User: What is the target, and where does the binder sit on it?

Target: MPTVADIMTTDILTLGPDMSLRTAVEALGNERVTGAPVVVNGRLVGVVSASDIVEFQGANPAMERPGREDEDLREELGGPPRSDEDAQENPSSFFVDYWGDSESDLYQRFEGEEQRSWDLLAKYTVGEIMTRKVLTVRPVTPLKEAAGIMSNQGIHRLLVTENDTLVGIITTSDLVRAIADGTLNGEDA

Starting binder: SLYPPSAAELARYPNLYRIQPLPEPRRYRITYRADGRARELEVEARDERDATRKLLQAIADYLSN

A model of the two together, with the target as the first chain:
């Protein structure tokens, strides 16, 4: 019976929770990826996506939009960073977003930003914006079960953990590749 | 590769899968390979993301047989 371990990708960019958002943007851009798991000594503690960083920067109006403060003061209940409760209700964009190469380079997106925007990213850390609710399977999880989870939850990526240690990632493309030639059924040809 | 195939990797792997909108609204054609053969489905879906969910279901069904 084929398992996640048989087809998962193991060479994964990871981030640390104490990493600044500026450093995270640079790392994501250098590796040309749109998001990454967050680990502490190999333990998976969260995920962050390029979209999360962009949304955080745009939702910080005190630094970039002082003229809207009167309106924001009347809406104090809608604080800038989303709470952990919101993260629990919806999967992070890291798991939901369509994996593609059409996503523009995150670093290029910030190249035109003012120095003040870069200074803002340096003040905040990955741990402050990461989504702690992660979606995982085990290496021994059967592929049919992993595919069912991804279908039922509308997600295109799952992280793979063993005893909370991050060991891989499995994607829709990994699944399609795995069934393409029919070798998963254990037949010798 | 660290993540799903890049554009260059997809060009070297032309038959991974394709999701194509059809002329009818909310209709998609999904093409993929299984057992060395091209497979084709037509599905009703809200958008490409929902169509990809249908592909995942087809893969899960394949793996269950």
């Amino acid at each position: 019976m084929p398992t996640v371990a048989d087809i998962m990708t193991t060479d994964i960019l990871t981030l640390g929770p104490d990493m600044s958002l500026r450093t995270a943007v640079e790392a994501l851009g250098n590796e040309r990826v749109t998001g990454a798991p967050v680990v502490v000594n190999g333990r998976l503690v969260g995920v962050v996506s390029a979209s999360d960083i962009v949304e955080f920067q745009g939702a910080n109006p005190a630094m970039e939009r002082p003229g809207r403060e009167d309106e924001d003061l009347r809406e104090e209940l809608g604080g800038p960073p989303r709470s952990d409760e919101d993260a629990q209700e919806n999967p992070s964009s890291f798991f939901v977003d369509y994996w593609g190469d059409s996503e523009s380079d995150l670093y290029q997106r910030f190249e035109g930003e003012e120095q003040r925007s870069w200074d803002l990213l340096a003040k905040y850390t990955v741990g402050e914006i990461m989504t702690r609710k992660v979606l995982t399977v085990r290496p021994v999880t059967p592929l049919k079960e992993a595919a069912g989870i991804m279908s039922n939850q509308g997600i295109h990526r799952l992280l793979v953990t063993e005893n909370d240690t991050l060991v891989g990632i499995i994607t829709t493309s990994d699944l399609v590749r795995a069934i393409a030639d029919g070798t998963l059924n254990g037949e010798d040809a | 590769s660290l993540y799903p195939p890049s554009a260059a990797e997809l060009a070297r792997y032309p038959n991974l899968y394709r999701i194509q909108p059809l002329p009818e609204p909310r209709r998609y054609r999904i093409t993929y390979r299984a057992d060395g053969r091209a497979r084709e489905l037509e599905v009703e879906a809200r958008d490409e993301r929902d169509a990809t969910r249908k592909l995942l279901q087809a893969i899960a069904d394949y793996l269950s047989n």

Expert: The target is a CBS domain-containing protein from a Gemmatimonadales bacterium. The site is mostly helical, taking in target residues Leu143 to Gln153 and Thr172 to Ala180, with nearby loops supplying Tyr98 and His156. The 65-residue minibinder meets it with its second helix, its second strand and some loops. All structures and outcomes here are computed, so designs are judged by predicted interface scores and never by measured affinity.

User: Call the best design so far the template, beginning with this one. What happens on changing binder arginine 49 to isoleucine?

Expert: The design ranks lower. Arg49, in the second helix, rests against target Val96, whereas isoleucine meets target Tyr98 and His156. Binder Arg53 also loses its hydrogen bond to the backbone of target Ser151. The new hydrophobic contacts apparently do not repay those losses.

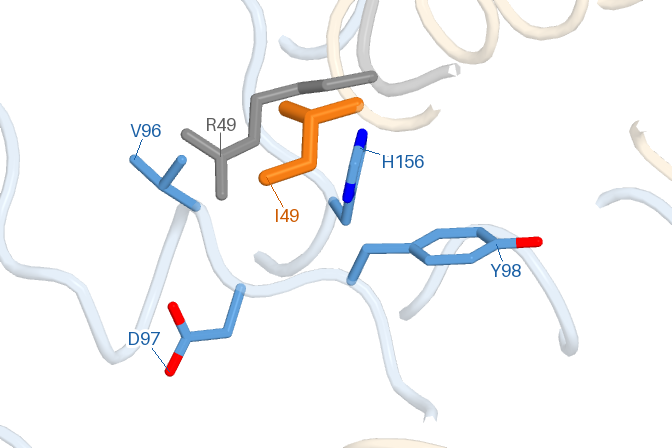
Arginine 49 to isoleucine, with the old side chain gray, the new one orange, and target Val96, Asp97, Tyr98 and His156 blue. Each close-up shows one of several predicted models, with close polar atoms joined by dashes; the text counts only contacts that most of the models share.

User: What about leucine 16 to isoleucine?

Expert: This is expected to reduce affinity sharply. Leu16 lies in a binder loop against target Arg177, and with isoleucine the binder cannot be placed reliably. The two are equal in size, but isoleucine branches next to the backbone, which this loop may not accommodate.

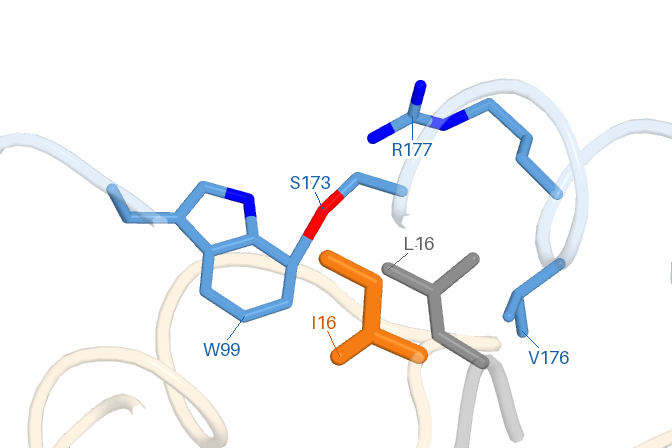
Leucine 16 to isoleucine, with target Trp99, Ser173, Val176 and Arg177.

User: And proline 5 to valine?

Expert: It comes out behind in the prediction. Neither residue at this loop position keeps contact with the target, yet the hydrogen bond from binder Arg53 to the target Ser151 backbone disappears. Proline's rigidity may help organize the binder, though the contacts do not show how.

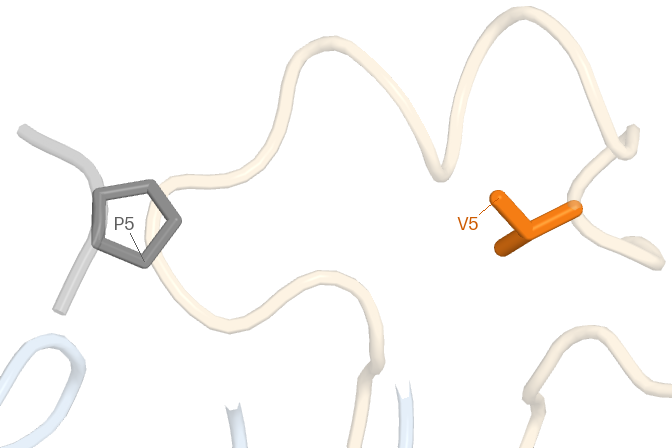
Proline 5 to valine, with the old binder laid onto the new pose and no target residue close enough to draw.

User: How does aspartate 35 to valine fare?

Expert: It is far inferior by the score. The backbone of Asp35, in a binder loop, hydrogen-bonds to the backbone of target Ile179 and Ala180. With valine, no dependable binding arrangement emerges. Aspartate suits tight turns and valine prefers extended chain, so the change plausibly distorts the loop that presents those bonds.

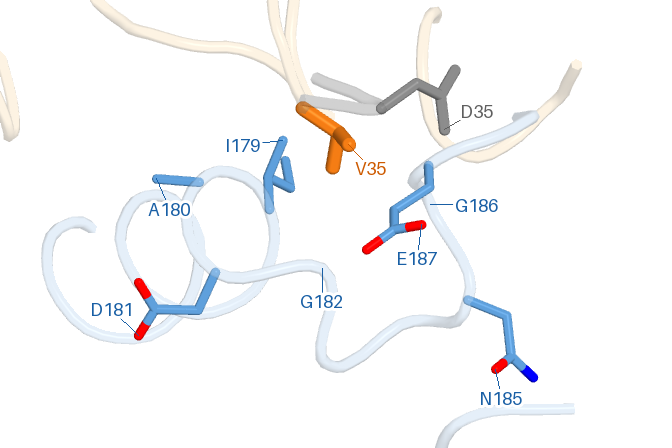
Aspartate 35 to valine, with target residues including Ile179, Ala180 and Asp181.

User: What does tyrosine 3 to phenylalanine do?

Expert: The design ranks about level, and the template stays. Neither ring makes lasting contact with the target from this loop, so the hydroxyl seems dispensable.

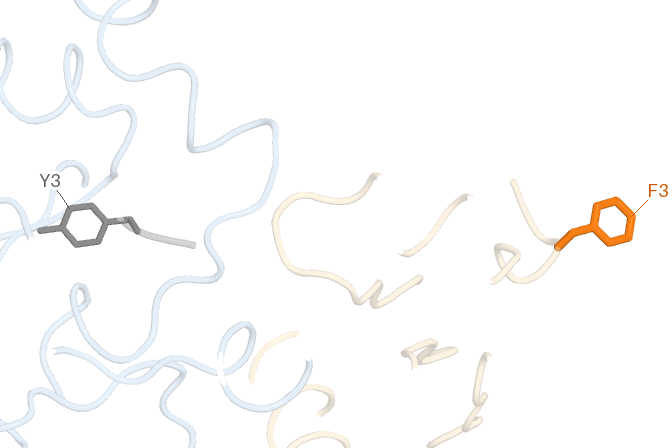
Tyrosine 3 to phenylalanine, with the old binder laid onto the new pose and no target residue within drawing range.

User: Suppose leucine 56 changes to tryptophan.

Expert: That design ranks much lower. Leu56 extends from the second helix and nestles among target Met150, Ser151 and Thr172. Tryptophan leaves the binder's position uncertain. It is hydrophobic too, but its double ring is probably too bulky for that space.

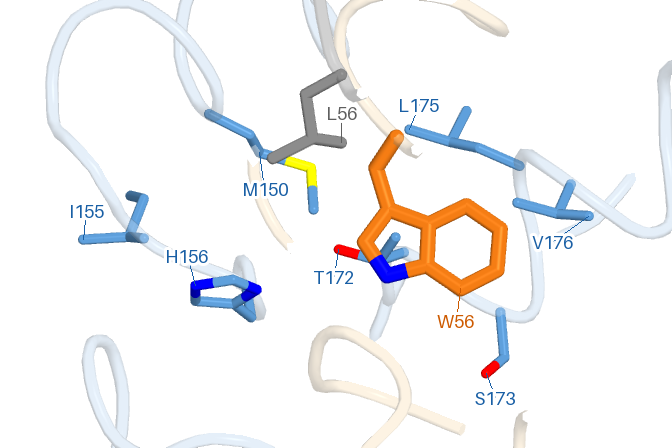
Leucine 56 to tryptophan, laid onto the earlier design's pose, with target residues including Met150, His156, Thr172 and Leu175.

User: And alanine 34 to phenylalanine?

Expert: It comes out far behind in the prediction. Ala34, on the second strand, sits against target Ile179, and the phenylalanine version yields no trustworthy model of the complex. A ring in place of a methyl group likely crowds the spot where the binder's adjoining loop must reach the target backbone.

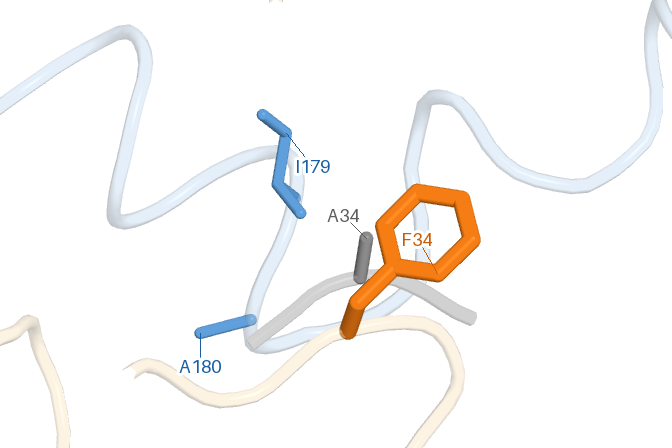
Alanine 34 to phenylalanine, with target Ile179 and Ala180.

User: What about leucine 56 to glutamate?

Expert: The change is expected to reduce affinity greatly. Leucine's fit against target Met150, Ser151 and Thr172 gives way to an uncertain placement of the whole binder. Glutamate is much slimmer than tryptophan, so the likely cost here is burying a charge on a largely nonpolar surface.

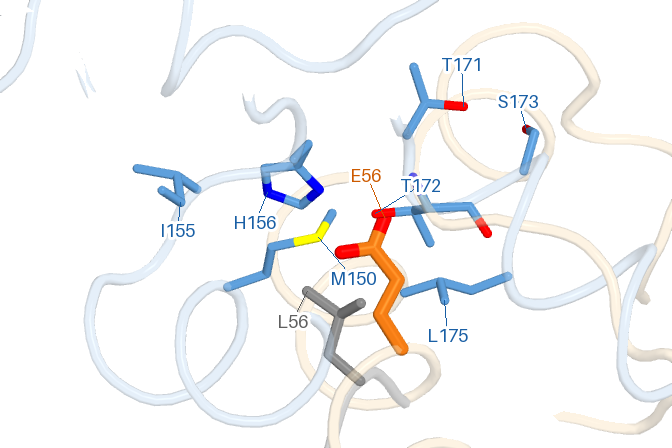
Leucine 56 to glutamate, laid onto the earlier design's pose, with target residues including Met150, His156 and Thr172.

User: How about threonine 31 to serine?

Expert: This design ranks higher and becomes the template. Position 31 is on the second strand, and neither residue steadily touches the target, so its own contacts do not explain the gain. Removing a methyl group might subtly adjust the strand, whose Tyr32, Arg33 and Ala34 lie against target Ile179 and Ala180.

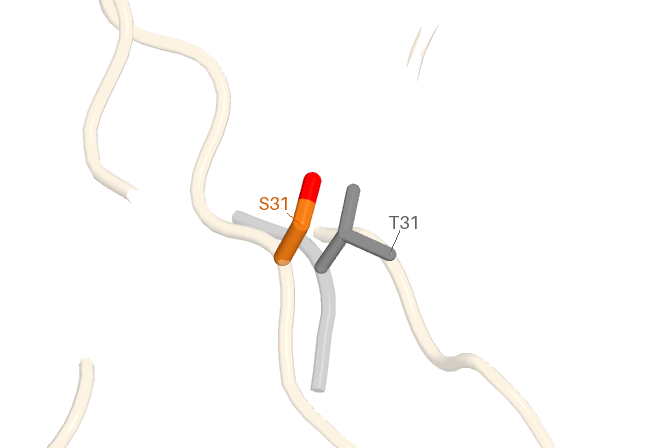
Threonine 31 to serine, with no target residue near enough to show.

User: With Ser31 in place, what does leucine 56 to arginine do?

Expert: It ranks far below the template. Where leucine meets target Met150, Ser151 and Thr172, arginine leaves the binder without a reliable position. Both charges and a large aromatic ring all rank much lower here, suggesting a need for a nonpolar side chain of moderate size.

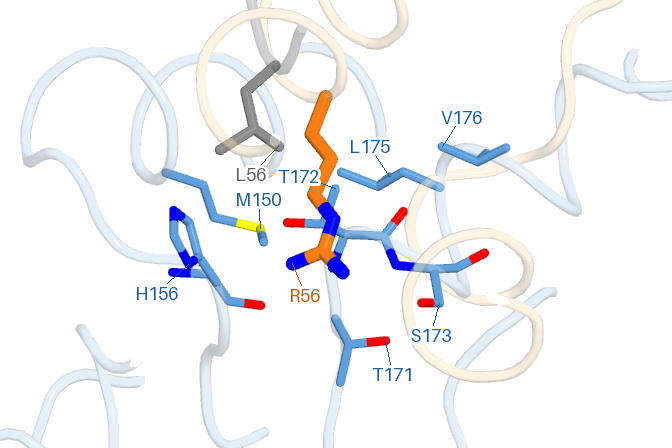
Leucine 56 to arginine, laid onto the earlier design's pose, with target residues including Met150, Thr172 and Val176.

User: And glutamate 48 to arginine?

Expert: The design is inferior by the score. Both side chains lean on target Tyr98 from the second helix. Elsewhere, however, binder Arg33 loses its salt bridge with target Asp181, and binder Arg53 loses contact with target Gly154. Reversing the charge beside binder Arg49 may shift how the binder sits.

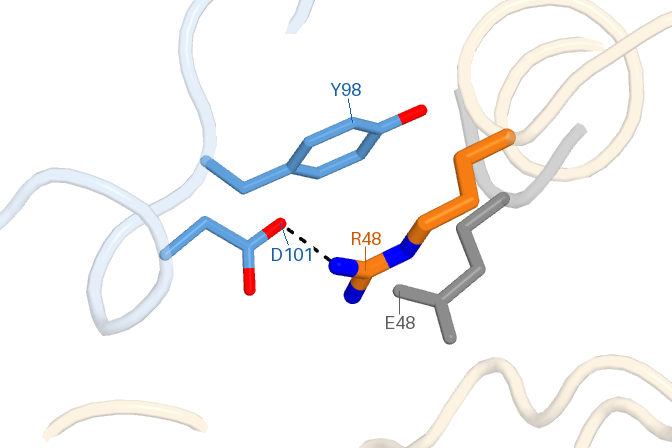
Glutamate 48 to arginine, with target Tyr98 and Asp101.

User: What comes of tyrosine 13 to leucine?

Expert: It is expected to enhance affinity, and Leu13 joins Ser31 in the template. Neither side chain holds a contact with the target, so the cause is unclear. The smaller residue might help settle the loop that carries binder Leu16 and Tyr17 to the target.

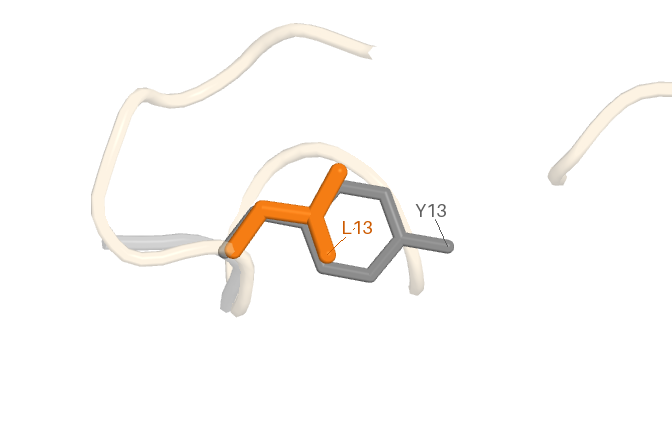
Tyrosine 13 to leucine, with no target residue close enough to draw.

User: What about leucine 16 to glycine?

Expert: It comes out roughly even in the prediction, so Leu16 stays. The contact with target Arg177 is replaced by a faint brush against target Val176. The backbone of binder Pro14 gains a hydrogen bond to target Arg177, while binder Ala34 loses contact with target Ile179. Leucine's bulk thus seems dispensable, and isoleucine's result on the earlier template more likely reflects its branching.

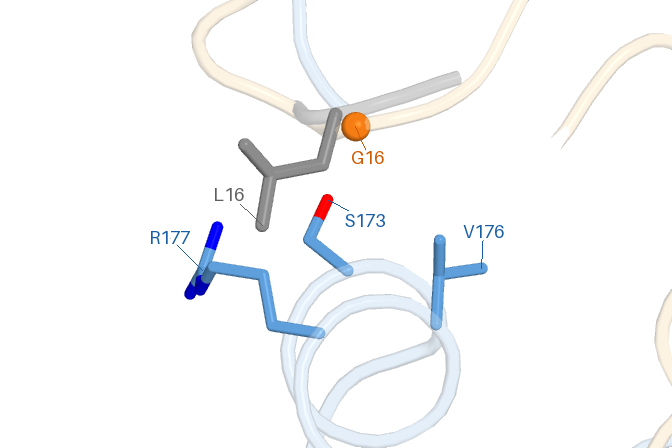
Leucine 16 to glycine, with target Ser173, Val176 and Arg177.

User: How does aspartate 61 to glutamate compare?

Expert: It is about equal by the score and is not kept. Neither acid engages the target from this part of the second helix. Binder Gln57 loses its hydrogen bond to target Ser151, which suggests that this bond matters little on its own.

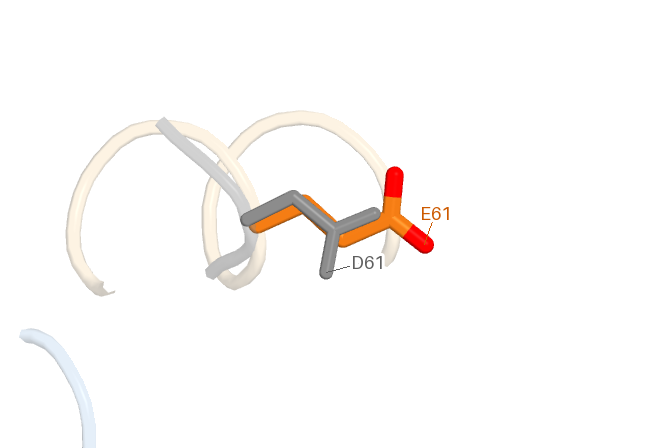
Aspartate 61 to glutamate, with no target residue within drawing range.

User: And glutamine 20 to glutamate?

Expert: Predicted affinity is essentially unchanged, and the template keeps Gln20. This position on the first strand has no stable target contact either way, so the added charge seems to matter little.

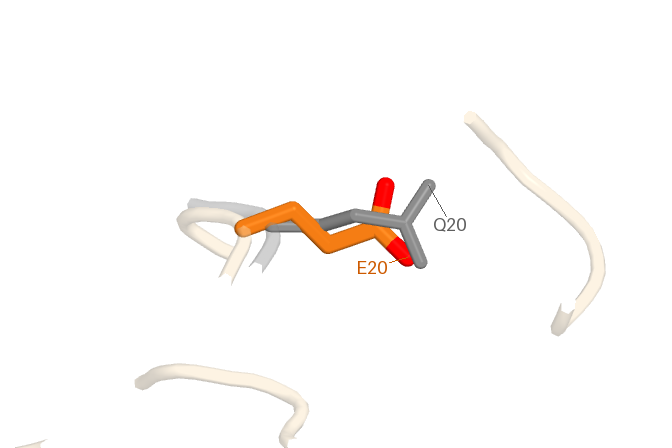
Glutamine 20 to glutamate, with no target residue near enough to show.

User: What does lysine 54 to phenylalanine do?

Expert: The design ranks about the same, so Lys54 remains. Neither residue at this second-helix position keeps contact with the target. Binder Leu55 gains a contact with target Val176, but without a clear benefit.

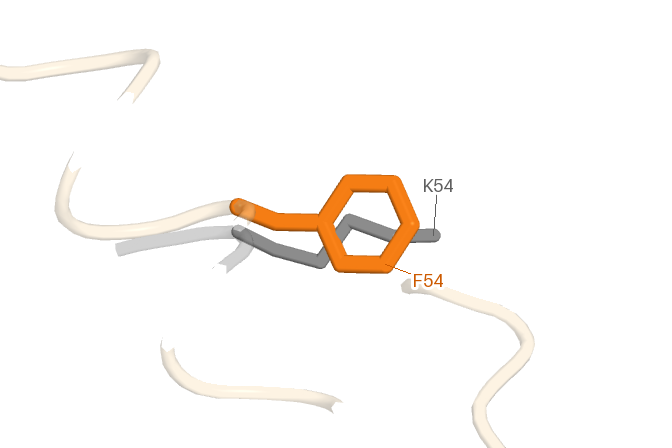
Lysine 54 to phenylalanine, with no target residue close enough to draw.

User: Which design is best overall?

Expert: The one carrying threonine 31 to serine and tyrosine 13 to leucine. It ranks far higher than the start, and its interface is confidently predicted. Although neither changed residue steadily touches the target, the model shows new salt bridges from binder Arg33 to target Asp181 and from binder Arg49 to target Asp97. The backbone of binder Asn15 also hydrogen-bonds to target Ser173.

Final binder: SLYPPSAAELARLPNLYRIQPLPEPRRYRISYRADGRARELEVEARDERDATRKLLQAIADYLSN

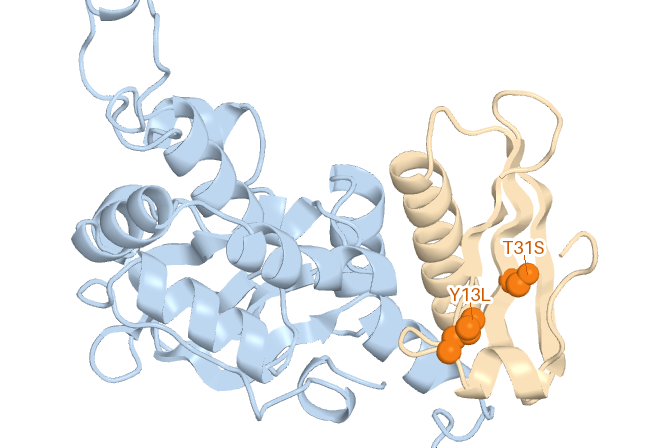
The whole final complex, with the target pale blue, the binder pale orange and the side chains that differ from the start as orange spheres.

User: So what does this target want from a binder?

Expert: The predictions favor a helix with a mostly nonpolar face. Binder Leu56 fits against target Met150, Ser151 and Thr172, while binder Ile59, Ala60, Tyr62 and Leu63 cover target Leu143, Ala147, Leu175 and Ile179. Those latter binder positions are untested, as are Tyr17, against target Thr172 and Val176, and Arg53, which hydrogen-bonds to target Ser151 and Asn152.

Around target Ile179 and Ala180, they favor a small residue at binder position 34 and a turn-friendly aspartate at 35. Near target Val96, Asp97 and Tyr98, they favor keeping binder Glu48 and Arg49. Away from the contacts, they prefer Ser31, Leu13 and the original Pro5 in the binder.

They disfavor charge or great bulk at binder position 56, a large ring at 34, and side chains that branch next to the backbone at 16 and 35.